The target is a MORN repeat-containing protein from an unclassified Marseillevirus, or possibly one domain of it. Its site is formed mostly by strands, with some loops, and mixes hydrophobic side chains with many charged ones. A 70-residue minibinder meets it chiefly through helices 2 and 3.

Target sequence: MKKFLGQREFAALELVSNEPCEIRENSEITFKPAKPGSAWRETETITFSKKVSYLFGTDIRQGPYETTKKAETYSRSPKGKVTETESPIVEKGRFFNNKKDGEIRRSYFYRKNKAEELEFRRGTCSTYKNGEKMQTFWMNENGEKTRPVVD

Starting binder sequence: QSALARELAEVARRARDPNEDPVELFRELVRLAERVEEEGIDSDEVLDALARAFELIAEALDELEERRQQ

Here is the predicted structure of the unmutated complex.
Amino acid sequence: MKKFLGQREFAALELVSNEPCEIRENSEITFKPAKPGSAWRETETITFSKKVSYLFGTDIRQGPYETTKKAETYSRSPKGKVTETESPIVEKGRFFNNKKDGEIRRSYFYRKNKAEELEFRRGTCSTYKNGEKMQTFWMNENGEKTRPVVD
Amino acid sequence: QSALARELAEVARRARDPNEDPVELFRELVRLAERVEEEGIDSDEVLDALARAFELIAEALDELEERRQQ
């Protein structure tokens, strides 16, 4: 998994809020059985991973967060051939009082390098205010905003 | 390419439907995204449709995860 923005947002957020926060990490895997009637037998796993800051002692999300959704599919044809796919969705941003706030960066697009490793290709950056999405821009492979996404 | 934009818009429409399975939609979207990258498609129409579909699927998966944790 490739990271965009690291700890800078934690520090900036703590300067805005004096209330103590704590980070919680959670990871869950969901197995989804193969689609009926397919000539290919497909097995899916969906991994949900999250690292979220909360106001201490509460379930109120406040501060930086990162979530990852990863779908891995194994497919086996009736002839025994096996294929495998993987595509993570990575989201980094922050909450204020349970609402997305500020820039939320999402990575959706990857390419394989010479070592067959996924490298970040492009994603989006959305600005949120009080939980409402105001505008979304594309990000290039260097994490720089480019053009707006048109609805 | 405009056919691909229409496929992506259909996935986005289905992502808003509470009767659709967001895990299956995620798999379908990943395959479409791989096709976009493999074919070198750089159409703003297709890319924007893909971004919109990914956002809706991510939201649907968030909702699914939250329900299962509660």
């Amino acid at each position: 998994m490739k990271k965009f923005l690291g700890q800078r947002e934690f520090a900036a957020l703590e300067l805005v809020s004096n209330e103590p926060c704590e980070i919680r990490e959670n990871s869950e895997i969901t197995f989804k059985p193969a689609k009926p009637g397919s000539a290919w037998r497909e097995t899916e796993t969906i991994t949900f991973s999250k690292k979220v800051s909360y106001l201490f002692g509460t379930d109120i999300r406040q501060g930086p967060y990162e979530t990852t959704k990863k779908a891995e599919t194994y497919s086996r044809s009736p002839k025994g051939k096996v294929t495998e796919t993987e595509s993570p969705i990575v989201e980094k941003g922050r909450f204020f009082n349970n609402k997305k706030d500020g820039e939320i960066r999402r990575s959706y697009f990857y390419r394989k390098n010479k070592a067959e490793e996924l490298e970040f290709r492009r994603g989006t950056c959305s600005t949120y205010k009080n939980g409402e999405k105001m505008q979304t821009f594309w990000m290039n492979e260097n994490g720089e905003k480019t053009r707006p996404v048109v609805d | 390419q405009s056919a691909l934009a229409r496929e992506l818009a259909e996935v986005a429409r289905r992502a808003r439907d509470p009767n659709e399975d967001p895990v299956e939609l995620f798999r379908e979207l990943v395959r479409l995204a791989e096709r976009v990258e493999e074919e070198g498609i750089d159409s703003d129409e297709v890319l924007d449709a893909l971004a919109r579909a990914f956002e809706l699927i991510a939201e649907a998966l968030d909702e699914l995860e939250e329900r299962r944790q509660q």

All structures and binding outcomes described here are computed, and none is measured experimentally. Each step modifies the reference, the best design so far, and is compared with it. Substituted residues belong to the binder and their contact partners to the target.

## Step 1: L47Y, D48K and A58F

In helix 3, L47 rests against target R122 and W138, and A58 against I89. Binder D48 forms a salt bridge with R147, hydrogen-bonds to W138 and the V150 backbone, and touches V149. Per the model, these substitutions probably lower affinity sharply, and they are discarded.

The binder shifts, with Y47 meeting W138 and R147, K48 touching only D151, and F58 reaching I89, R106 and Y108. Loss of the aspartate's network is a plausible cause, although the added rings may contribute.

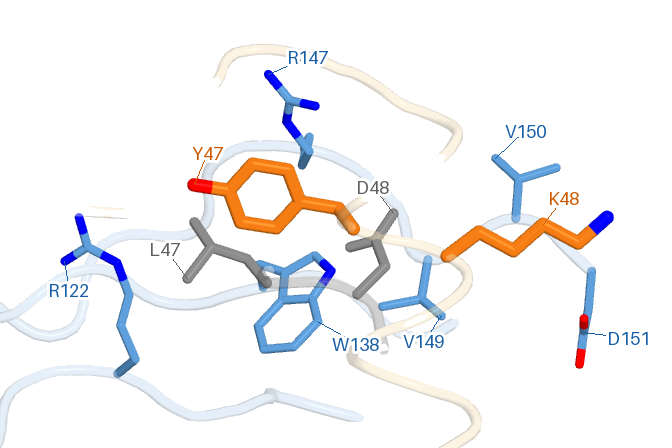
D48K and L47Y, with old side chains in gray, new ones in orange, and target residues including R122, W138, R147 and D151 in blue. Dashes in these pictures mark polar contacts in a single prediction; the description keeps to bonds found in a majority of the models.

## Step 2: R31N and E37N

In helix 2, R31 forms a salt bridge with target E42, and E37 pairs with R121 and R122. After both become asparagine, predicted affinity is about the same, and the reference stands.

N31 only grazes R41, as N37 does Y110. The original salt bridges seem to add little, perhaps because water competes well for these charges.

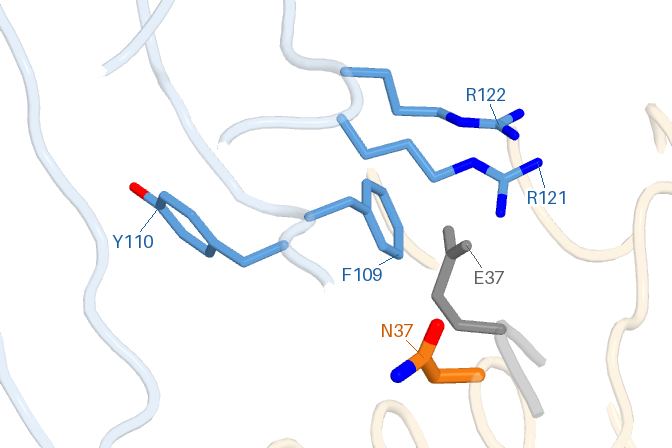
E37N beside target F109, Y110, R121 and R122.

## Step 3: D48Q and E65V

Binder D48 links target W138, R147 and V150, while E65, further along helix 3, lies against F48 near the like-charged E28. Owing to these substitutions, the modelled complex weakens, and neither is kept.

V65 still touches F48, but Q48 retains only the hydrogen bond to the V150 backbone. A longer, neutral amide probably cannot replace the carboxylate beside R147, though the effect of V65 is not separated.

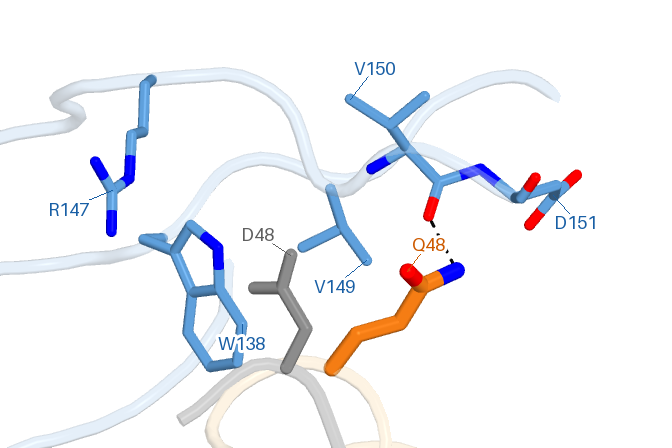
D48Q with target W138, R147, V149, V150 and D151.

## Step 4: E24M and R68E

E24 in helix 2 scarcely reaches target K32, and R68 in helix 3 touches and hydrogen-bonds to T30. With both substitutions in place, predicted binding is about the same as for the reference, which is retained.

M24 lies against K35 and E44, and E68 still hydrogen-bonds to T30. That preserved bond may explain why the charge reversal is tolerated.

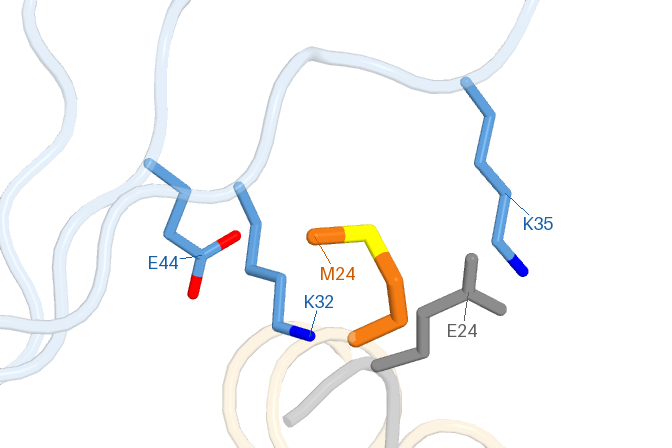
E24M near target K32, K35 and E44.

## Step 5: D21K, F54L and L61W

Loop residue D21 pairs with target K32. In helix 3, F54 contacts I89, Y108 and F109, and L61 contacts F48 and K69. In silico, the variant's affinity is on par with the reference, and it is not adopted.

K21 has no lasting partner, L54 keeps I89 and Y108, and W61 keeps K69. The loop salt bridge appears dispensable, and both helix positions seem to accept other hydrophobic side chains.

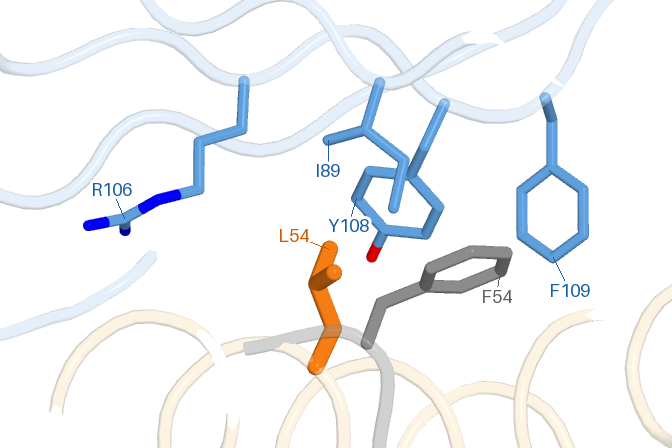
F54L with target I89, R106, Y108 and F109.

## Step 6: L61G and E65D

Binder L61 and E65, a turn apart, both touch target F48, and L61 also meets K69. Taken together, the substitutions appear to disfavor binding in the model and are dropped.

G61 makes no stable contact, and D65 exchanges F48 for a salt bridge with K50. Uncovering the target's aromatic ring may be costly, as may glycine's tendency to destabilize helices.

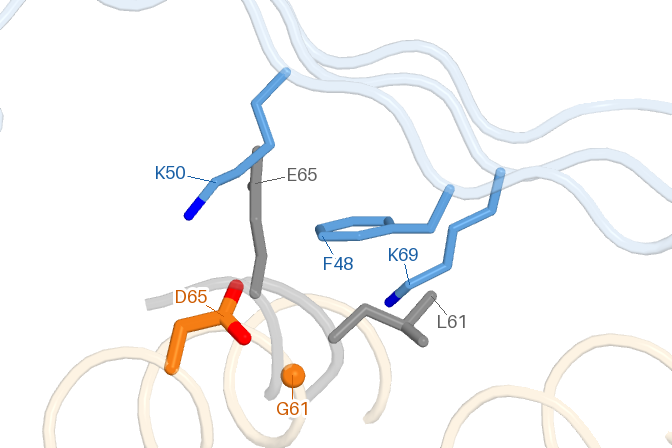
L61G and E65D near target F48, K50 and K69, with the old binder superimposed on the new pose.

## Step 7: D48W and R52S

Binder D48 and R52 both hydrogen-bond to the backbone of target V150. D48 also engages W138 and R147, and R52 touches D151. The model indicates that the pair probably lowers affinity, so the reference stands.

The binder moves, with W48 lying against W138 and R147 and S52 just brushing W138. Added nonpolar contact apparently fails to repay the lost hydrogen bonds and salt bridge.

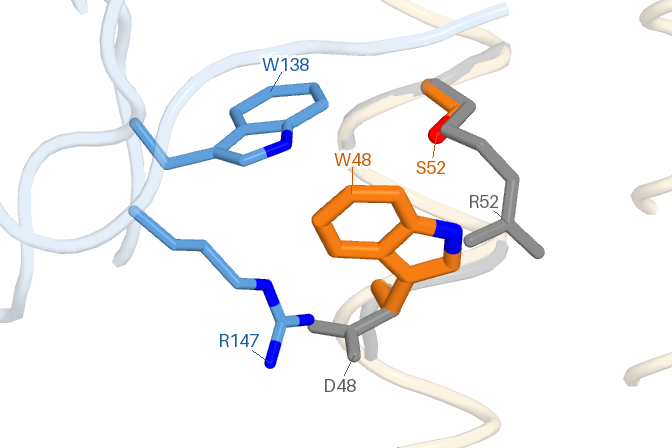
D48W and R52S near target W138 and R147, with the old binder overlaid on the new pose.

## Step 8: D44R and L61K

Early in helix 3, D44 forms a salt bridge with target R147, while L61 sits against F48 and K69. After these substitutions, predicted affinity is far lower, and both are rejected.

K61 keeps the leucine's partners, but R44 now sets a positive charge against R147. Repulsion there is a likely cause, and placing a lysine beside target K69 may add to it.

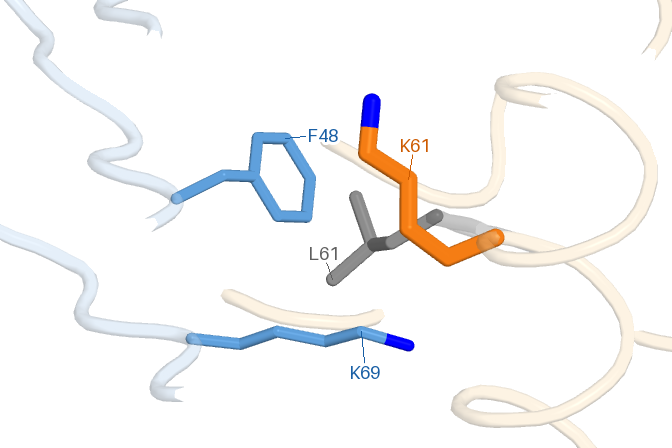
L61K with target F48 and K69.

## Step 9: L47M, L61A and E66N

In helix 3, L47 contacts target R122 and W138, L61 contacts F48 and K69, and E66 has no regular partner. With these substitutions, the modelled complex holds about as well as before, and the reference is unchanged.

M47 keeps its neighbours and adds F109, A61 still touches F48, and N66 remains free. Binder V23 and F26 also reach target F48, perhaps compensating for the small alanine.

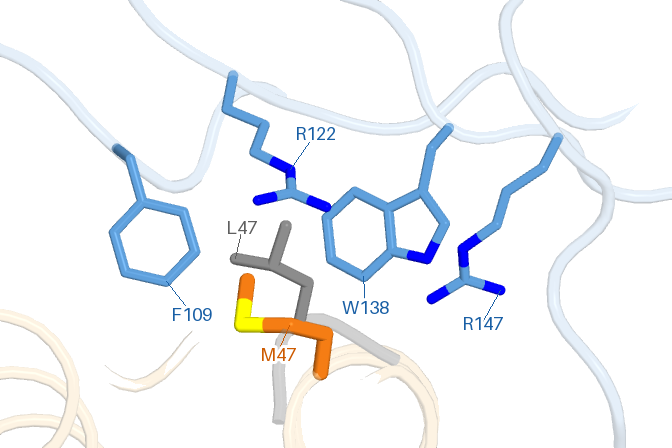
L47M among target F109, R122, W138 and R147.

## Step 10: R27F and E34R

In helix 2, R27 forms salt bridges with target E42 and E44, while E34 only skims T85. With both substitutions in place, predicted binding is stronger, and this variant becomes the reference.

F27 lies against E44, T45 and A71, R34 pairs with E86, and binder R31 takes up a salt bridge with E44. The ring may bury strand surface while the arginines satisfy nearby acids, but neither substitution can be credited alone.

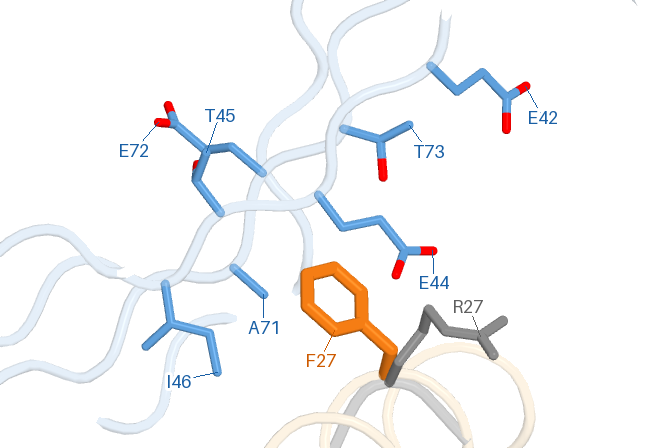
R27F with target residues including E42, E44, T45 and A71.

## Step 11: E20A, V36I and L50A

Neither loop residue E20 nor V36 in helix 2 touches the target consistently, while L50 in helix 3 contacts F109. In silico, affinity improves over the reference, and all three substitutions are carried forward.

A20 remains free, A50 still touches F109, and binder I36, E37 and L47 now meet that ring too. Trimming position 50 while enlarging position 36 may seat F109 better between the helices, although their effects are not isolated.

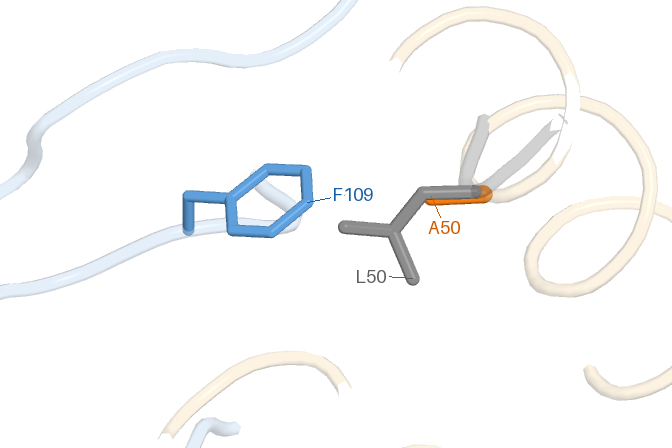
L50A beside target F109.

## Step 12: A33F and R68I

In the new reference, A33 of helix 2 touches target F109, and R68 pairs with E28 and hydrogen-bonds to T30. Together, the substitutions appear to disfavor predicted binding strongly and are discarded.

F33 reaches I89, Y108 and F109, but binder A50 and F54 lose F109, and I68 merely grazes F31. The large ring may disrupt the fit around F109, while the isoleucine side chain cannot hydrogen-bond to T30 as arginine and glutamate do.

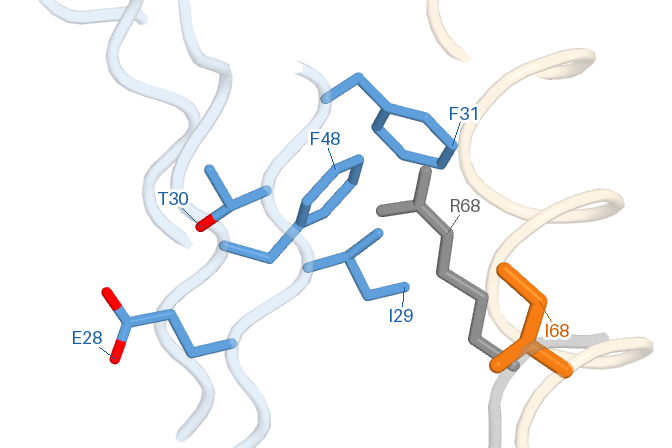
R68I near target E28, T30, F31 and F48.

## Step 13: F27Y, L47Q and D48N

Binder F27 covers target E44, T45, A71 and E72; L47 contacts F109, R122 and W138; and D48 links W138, R147 and V150. Per the model, the substitutions probably lower affinity greatly, and none is kept.

Y27 lies against K32, E44 and I46 and hydrogen-bonds to the E44 backbone. Q47 bonds to Y110 and R121, and N48 to R122. Both amides thus leave W138, and their new bonds probably cannot replace that attachment.

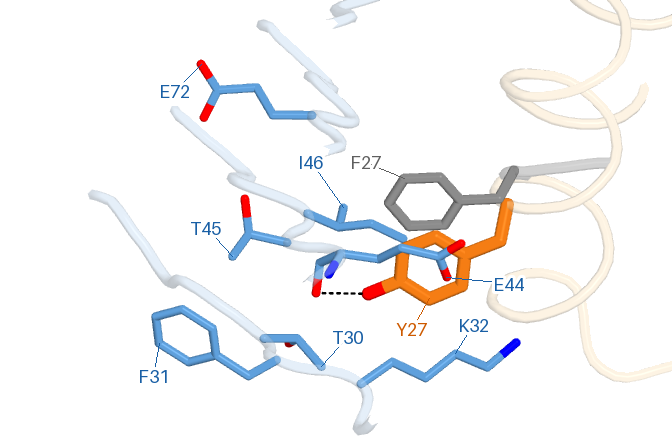
F27Y with target residues including K32, E44, T45 and I46.

## Step 14: V30Y and E55I

V30 in helix 2 rests on target loop residues E86 and S87, and E55 in helix 3 pairs with K133. After the substitutions, computed affinity is much lower, so the reference stands.

Y30 keeps its partners and hydrogen-bonds to the S87 backbone, while I55 makes only glancing contacts. Binder L47 and A50 lose F109. Either the tyrosine's bulk or the missing salt bridge could be responsible.

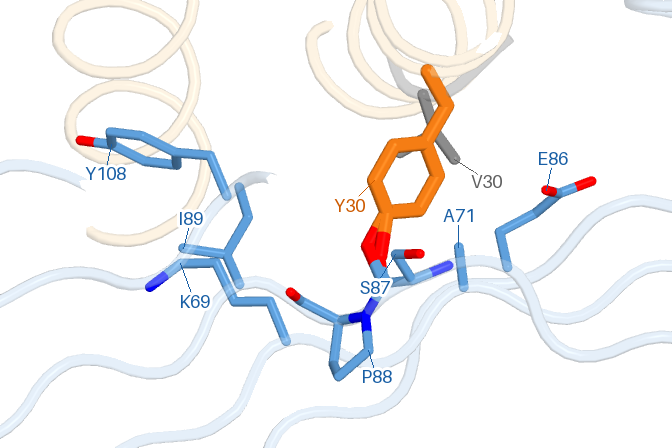
V30Y near target A71, E86, S87 and I89.

## Step 15: A33W, D44Q and E65V

Binder A33 touches target F109, D44 pairs with R147, and E65 lies against F48. Owing to these substitutions, the predicted complex weakens, and they are set aside.

W33 contacts F109 and hydrogen-bonds to the Y110 backbone, but binder I36 and E37 lose F109. Q44 touches R147 without a salt bridge, and V65 meets F31 and F48. Crowding at F109 and the lost charge pair are both plausible causes.

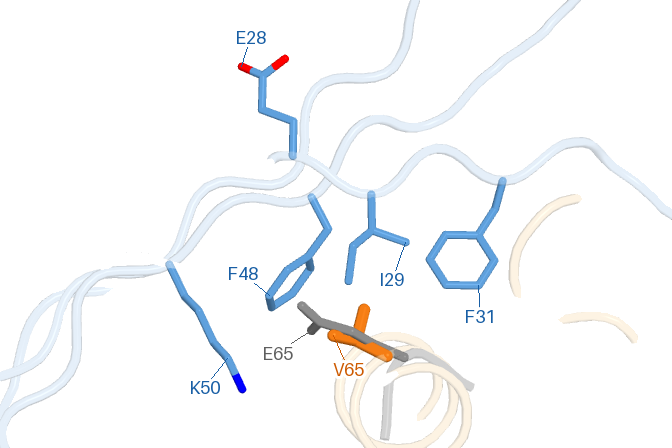
E65V with target E28, F31, F48 and K50.

## Step 16: V30F, A33V and D44I

Binder V30 contacts target E86 and S87, A33 contacts F109, and D44 pairs with R147. In silico, affinity declines steeply relative to the reference, and the variant is rejected.

Each new side chain keeps those neighbours, and F30 adds A71. However, I44 cannot form a salt bridge, and binder E37 loses its own with R122. Poorer charge pairing and extra bulk on helix 2 may both contribute.

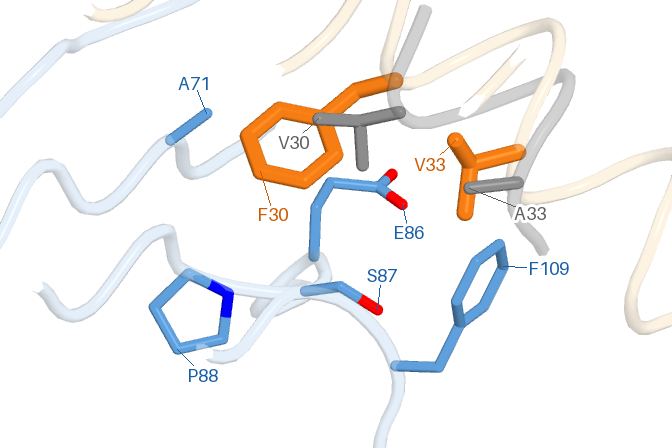
V30F and A33V with target A71, E86, S87, P88 and F109.

## The resulting design and the target's preferences

The best design is that of step 11, carrying E20A, R27F, E34R, V36I and L50A. It is predicted to bind far better than the starting design, and its interface is modelled with confidence.

Final binder sequence: QSALARELAEVARRARDPNADPVELFFELVRLARRIEEEGIDSDEVLDAAARAFELIAEALDELEERRQQ

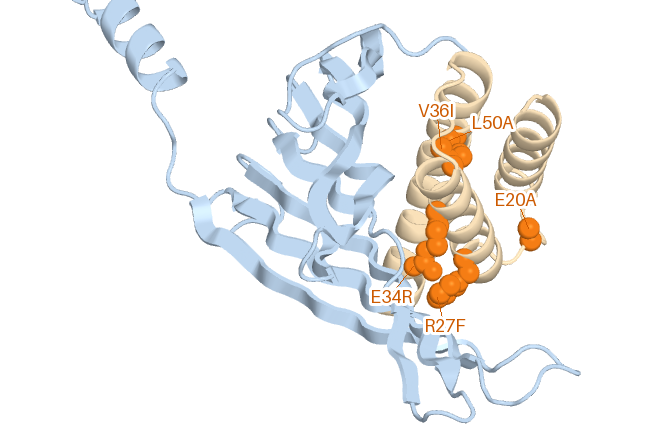
The final complex, with the target in pale blue, the binder in pale orange, and side chains that differ from the start as orange spheres.

The predictions favor aspartates at binder positions 44 and 48, facing target R147, with D48 also bonding to W138 and the V150 backbone. Every variant replacing either fares worse, although each carries other substitutions too. Beside them, position 47 suits leucine or methionine against W138.

Around target F109, the favored surface is hydrophobic and closely fitted, with alanines at binder positions 33 and 50 flanked by I36, L47 and F54. Elsewhere on helix 2, F26 covers target I46, A71 and I89, though it is never varied. F27 is favored in combination with R34, whose salt bridge to E86 does not persist in the final model. Position 61 tolerates leucine, tryptophan or alanine, and the starting salt bridges of binder D21, R31 and E37 appear dispensable.

The predictions argue chiefly against removing the acids facing R147 and against enlarging binder positions 30 or 33. More tentatively, they disfavor glycine or lysine at 61, tyrosine or glutamine at 47, and the replacements tried for R52, E55 and E65, and they favor keeping a hydrogen-bonding side chain at 68.